Interviewer: The target is a TetR family transcriptional regulator C-terminal domain-containing protein from Bacteroidota: MNQFKELLERSEQPIELIKNFFLGIADEGEKSHKKGCIVANTIVEMTFVDEDLEKEAAQILKDTEALYTNTIISEQRKGNLQSAISADVLGKHLITLWCGINSSRRIYPDRNILHQQIELQLQILQ

The starting nanobody, numbered sequentially, is: QVQLQESGGGLVQPGGSLRLSCAASGRILKYAFNSWFRQAPGKEREFVATAVSSTNITFYADSVQGRFTVSRDNAKNTVYLQMNSLKPEDTAVYYCAIGRGFFSVDDYDYWGQGTQVTVSS

Predicted complex (target, then binder):
Amino acid sequence: MNQFKELLERSEQPIELIKNFFLGIADEGEKSHKKGCIVANTIVEMTFVDEDLEKEAAQILKDTEALYTNTIISEQRKGNLQSAISADVLGKHLITLWCGINSSRRIYPDRNILHQQIELQLQILQ
Amino acid sequence: QVQLQESGGGLVQPGGSLRLSCAASGRILKYAFNSWFRQAPGKEREFVATAVSSTNITFYADSVQGRFTVSRDNAKNTVYLQMNSLKPEDTAVYYCAIGRGFFSVDDYDYWGQGTQVTVSS
């Protein structure tokens, strides 16, 4: 995630970069598509099985949430993001979307439907 | 399935210019990172530049910032790397790659076969 943090910090359009990241999940190759995100899978699969792995995965999600939230705060202050929803809520929404997409992409063969779902969920960042 | 084919490599004098092309065929990836990597003899493959599909966002390695320009022609499904002010240290095999939006080789699912660029007097 340090590389993604650098991308967001260096971009003049970090909200569009975030949107592109989510939309690109549907375009991944078949092997990557079926593997999903290991962090999200670890949270789902390791709860009640390995507390140390769950805590590590949860921390990664919390760090990613902070990255989204801080990016959103900055863009709201600049007037680049029209939404009146708090950055805290929007950051949590993006984490929920990321976890949900990971599950959905493992069971939906139609990439166009997955794109439409992601686009719908990203409308909150207008 | 995406297939990538680089072209435009060759021999050029220091200070010269080359334009590399990467034609993509197969499934069109609207939201991918379209990247150039290079590998000099005896060295690891390193990131050069990327263009983020569906945006005007680009990123460059520090070593090429200001000299190289990456662009994309969506109608032709082709990514270009304009290389200006070339130096001998730019000598490498240049690969195009499409992937999930990071700078690491591991973030890319699809690769071309490479095109040789040699900068020599």

Designer: All structures and binding changes here are computed predictions, not measurements.

Interviewer: The first step pairs Y31L with R100Y. The binder's Y31 lies against target L23, G24 and H115, and its R100 forms a salt bridge with target E28. Do these substitutions make a better binder?

Designer: No, a far worse one is predicted, with no reliable placement on the target. Losing the ring, the charge pair or both may be responsible. The starting design remains the parent sequence.

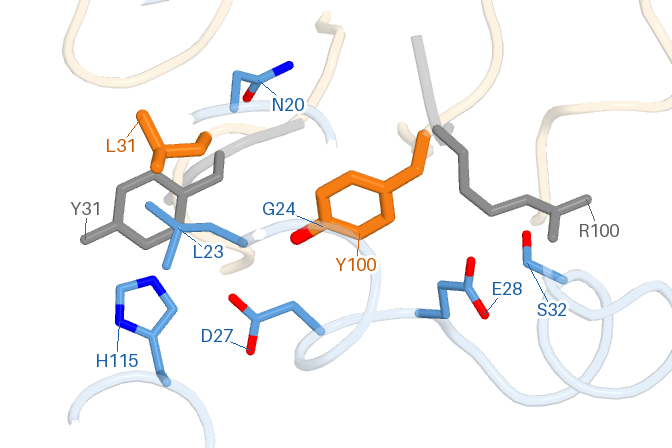
R100Y and Y31L near target L23, G24, E28 and H115, with old side chains gray, new ones orange and target residues blue. The close-ups each come from a single predicted structure, whose polar contacts are dashed; the discussion ignores those that don't recur across predictions.

Interviewer: Next come R100N and S104D in CDR3, where S104's backbone hydrogen-bonds to target Q3. Is recognition compromised?

Designer: No, predicted recognition improves, and both carry forward. N100 hydrogen-bonds to target E28 and the backbone of F21, nestling against both and G24. D104 keeps the Q3 bond. A short amide may fit here better than a long arginine, though either substitution could contribute.

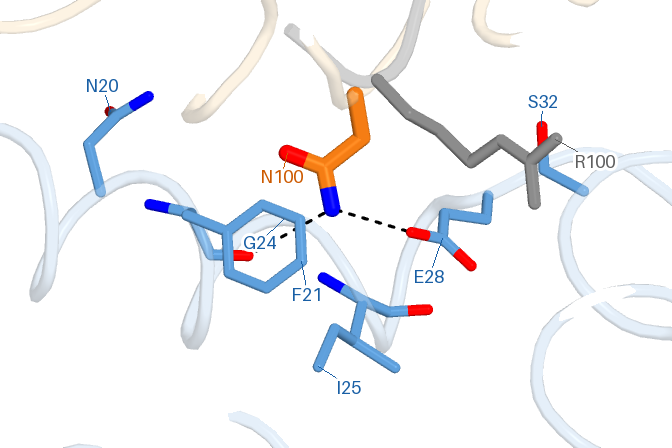
R100N with target F21, G24 and E28.

Interviewer: Now V52L and F102G. In CDR2, V52 touches target N20; in CDR3, F102 contacts target F4, L7 and F21. Does the variant retain, exceed or fall short of the parent sequence's binding?

Designer: It exceeds it in the model and becomes the parent sequence. L52 still meets N20, while G102 only grazes L7. Lost packing doesn't explain a gain; perhaps glycine lets the loop settle.

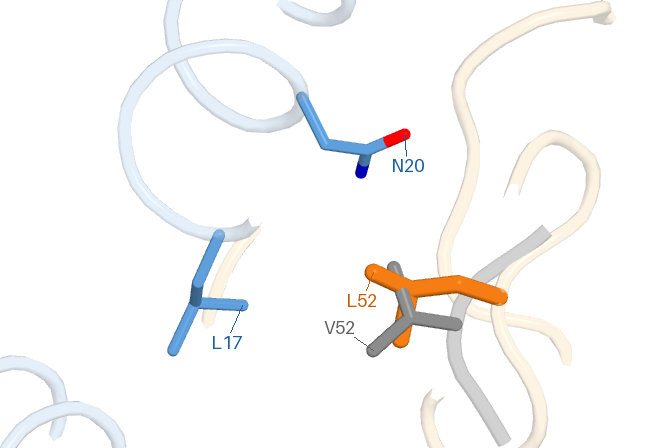
V52L with target L17 and N20.

Interviewer: Do A32G, T55S and V105P leave binding intact? A32 and V105 have no steady target contact, and T55 brushes target E16.

Designer: Yes, and predicted binding improves, so all three stay. G32 remains out of contact, S55 skims target E16 and N20, and P105 skims K31. The binder's K30 and Y31 gain backbone hydrogen bonds to target D27, suggesting an indirect effect through loop shape.

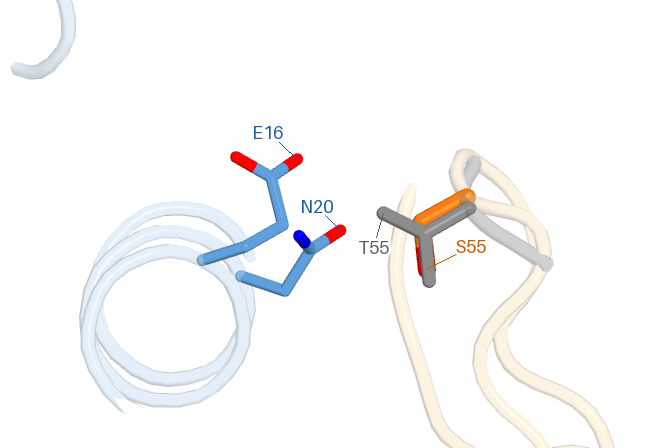
T55S with target E16 and N20.

Interviewer: Take K30N, Y108D and D109F. K30 contacts target D27 and H115, Y108's backbone bonds to target K31, and D109 hydrogen-bonds to target G29 and S32. Tighter or looser?

Designer: Much looser, by prediction, with no dependable arrangement for the complex. Phenylalanine cannot make aspartate's side-chain hydrogen bonds, which is one possible cause. The parent sequence stands.

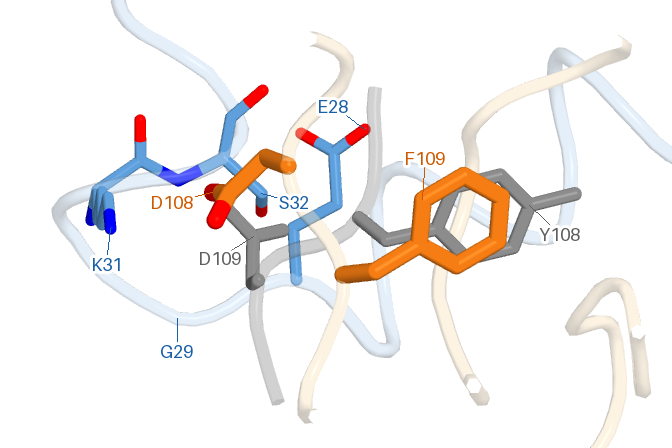
D109F and Y108D with target G29, K31 and S32.

Interviewer: Is binding impaired by F59W with N100S? F59 in CDR2 rests against target L7, R10, S11 and L17, and N100 links target F21 and E28.

Designer: Yes, severely in the model, which finds no convincing fit, so neither is kept. Tryptophan may be too bulky, or serine too short to make that link.

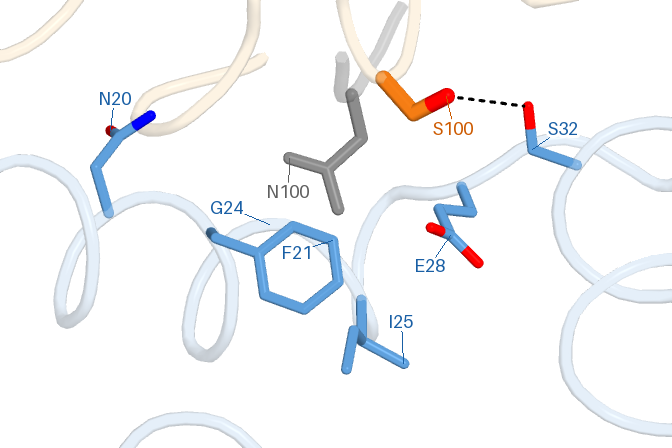
N100S with target F21, G24 and E28.

Interviewer: N56D comes with two reversions, N100R and D104S. N56 has no steady contact, N100 makes its link, and D104's backbone bonds to target Q3. Is this a better binder?

Designer: No, it is predicted to be worse and is dropped. D56 bonds to target Q13 and R100 regains the E28 salt bridge, but the F21 and Q3 bonds disappear, along with some CDR1 packing. The charge pair apparently doesn't compensate.

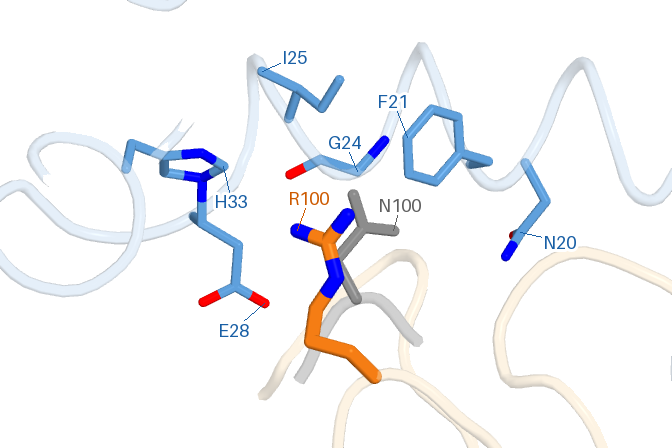
N100R with target F21, G24 and E28.

Interviewer: Do L29F and F59L compromise recognition? L29 in CDR1 leans on target D27, and F59 covers the target patch from L7 to L17.

Designer: Yes, modelled recognition suffers, and the parent sequence stays. F29 hardly reaches D27, L59 holds only L7, and CDR1's backbone bonds to D27 vanish. Leucine probably lacks the breadth to cover that patch.

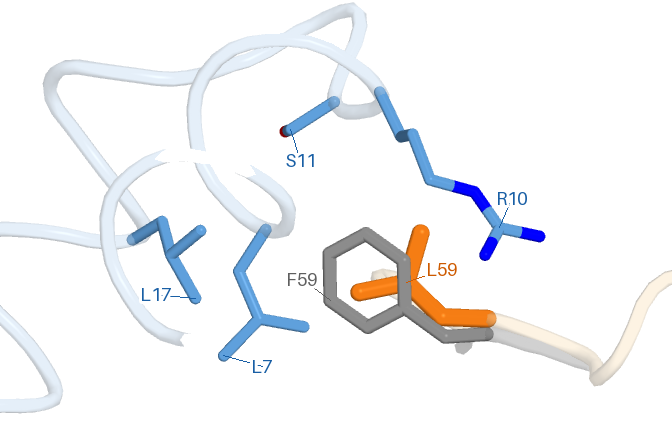
F59L with target L7, R10, S11 and L17.

Interviewer: Next, Y31L with N100I. Y31 now contacts target L23 and H115 and hydrogen-bonds to D27 and E119; N100 bonds to target F21 and E28. How does binding compare?

Designer: It falls far short in the prediction, without a credible binding geometry, so both go. Neither new side chain can hydrogen-bond, a plausible handicap at these partly polar sites.

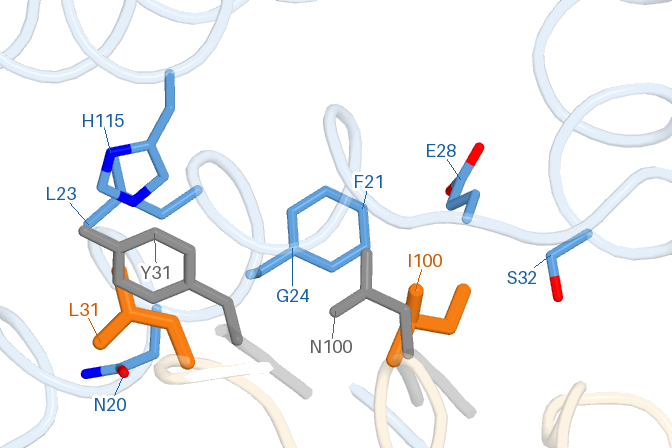
Y31L and N100I with target F21, L23, E28 and H115.

Interviewer: Do N100Q and D104G, at the positions bonding to target F21, E28 and Q3, leave binding intact?

Designer: No, predicted binding is badly impaired, and neither is retained. Q100 bonds to the backbone of target G24 instead of F21 and loses the E28 hydrogen bond, while G104 only brushes Q3. Amide length may matter, though the glycine could also unsettle the loop.

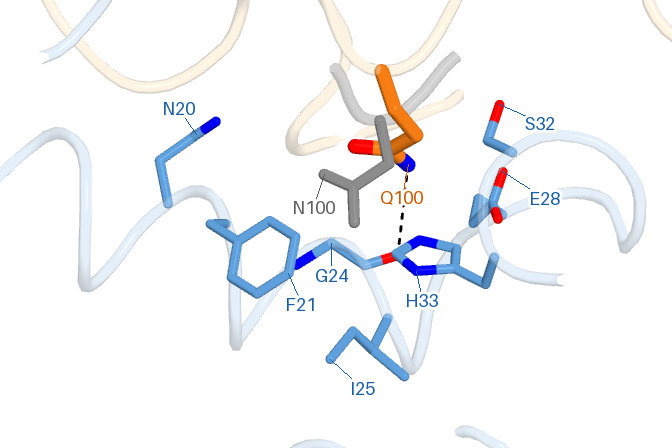
N100Q with target F21, G24, E28 and S32.

Interviewer: What about F59W with G102Y? F59 spans its patch, and G102 lightly touches target Q3 and L7. Tighter or looser?

Designer: Far looser in the model, so the parent sequence holds. Y102 meets target F4, L7 and F21, as phenylalanine once did. W59 loses L17, and the binder's Y60 loses its backbone bond to target R10. Extra bulk may shift the binder's seating.

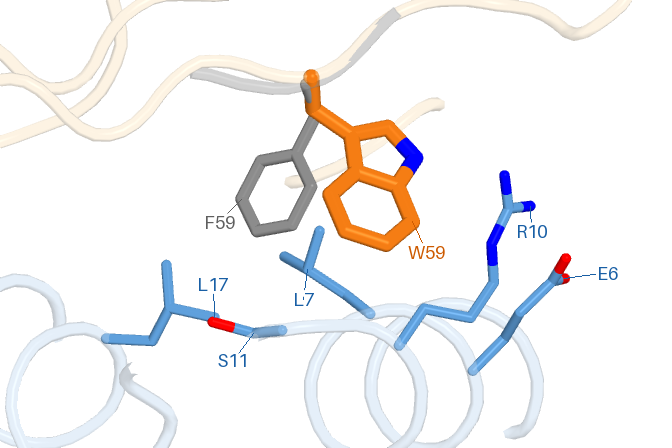
F59W with target L7, R10, S11 and L17.

Interviewer: In CDR3, G101 grazes target L7 and Y110 lies against target G29. Is binding impaired by G101R and Y110E?

Designer: Yes, heavily, according to the prediction, and both are discarded. R101 reaches target F21 and forms a salt bridge with E28, but E110 loses contact and CDR1 loses its backbone bonds to D27. The new contacts seem to come at the cost of the wider fit.

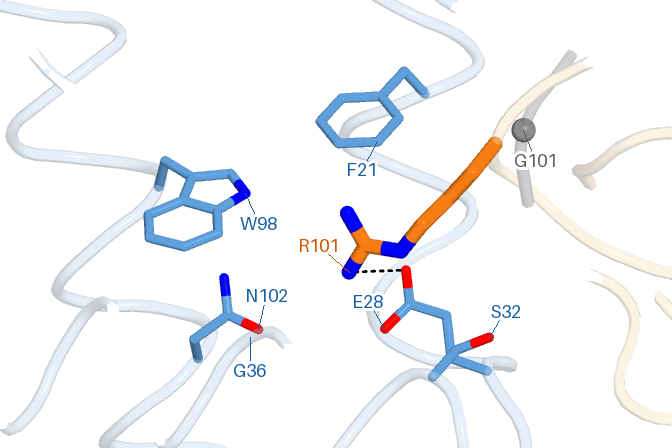
G101R with target F21, E28 and S32.

Interviewer: Do L52W and Y110V make a better binder? L52 sits against target N20, and Y110 against target G29.

Designer: No, a much worse one is expected, and its placement is too uncertain to read contacts from. Tryptophan might crowd N20, or valine might fail to reach G29. Neither carries forward.

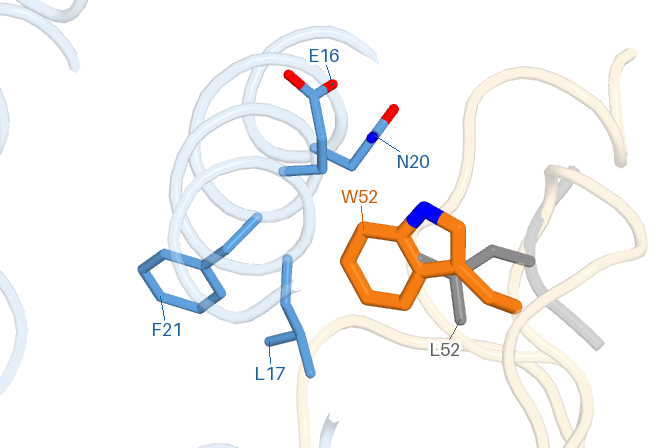
L52W with target E16, L17, N20 and F21.

Interviewer: Does pairing N100S with D104S compromise recognition? Again, the old residues bond to target F21, E28 and Q3.

Designer: Yes, predicted recognition drops sharply, and the parent sequence is unchanged. S100 just skims target E28 and S32, and S104 skims Q3. Those hydrogen bonds are gone, consistent with serine being too short at 100.

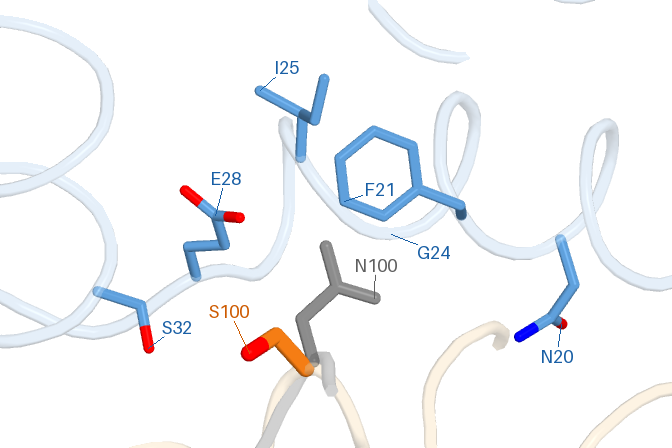
N100S with target F21, G24, E28 and S32.

Interviewer: Consider Y31F and N100V. Y31 contacts target L23, H115, D27 and E119, while N100 links target F21 and E28. Does the variant retain, exceed or fall short of the parent sequence's binding?

Designer: It falls far short in the model and is set aside. F31 keeps everything except the E119 hydrogen bond, having no hydroxyl. V100 touches target E28 and S32 without hydrogen-bonding. Packing alone appears insufficient, though the two effects can't be separated.

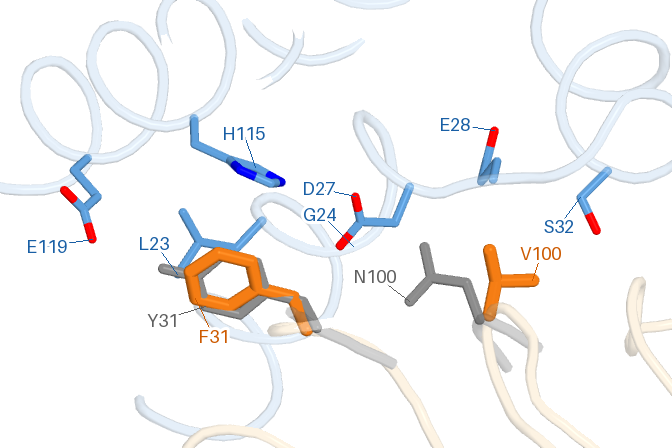
Y31F and N100V with target L23, E28, H115 and E119.

Interviewer: Which design is best overall?

Designer: The one from the fourth step, carrying A32G, V52L, T55S, R100N, F102G, S104D and V105P. It is predicted to bind far better than the start, with moderate confidence in the interface. Its sequence is: QVQLQESGGGLVQPGGSLRLSCAASGRILKYGFNSWFRQAPGKEREFVATALSSSNITFYADSVQGRFTVSRDNAKNTVYLQMNSLKPEDTAVYYCAIGNGGFDPDDYDYWGQGTQVTVSS

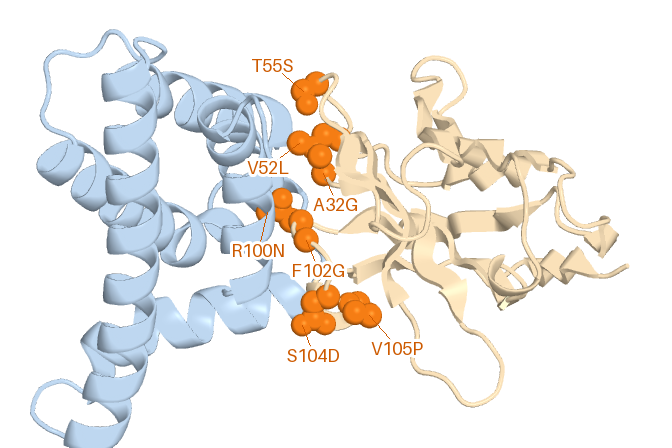
The whole final complex, with the target pale blue, the binder pale orange and side chains that differ from the start as orange spheres.

Interviewer: What does this target want from a binder?

Designer: The predictions favor a short amide at binder position 100, linking target F21 and E28. They favor tyrosine at 31, its ring against L23 and H115 and its hydroxyl toward E119, with CDR1's backbone holding D27. Phenylalanine suits 59, covering target L7, R10, S11 and L17, and leucine suits 52, beside N20. In CDR3, the best design uses F103 and D104 at target Q3, and D109 and Y110 at target G29, with glycines at 101 and 102.

The predictions argue against tryptophan at 52 or 59, bulk at 101 or 102, nonpolar replacements at 31 or 100, and trading hydrogen bonds for a salt bridge to E28. Because every step combines substitutions, each preference is an inference.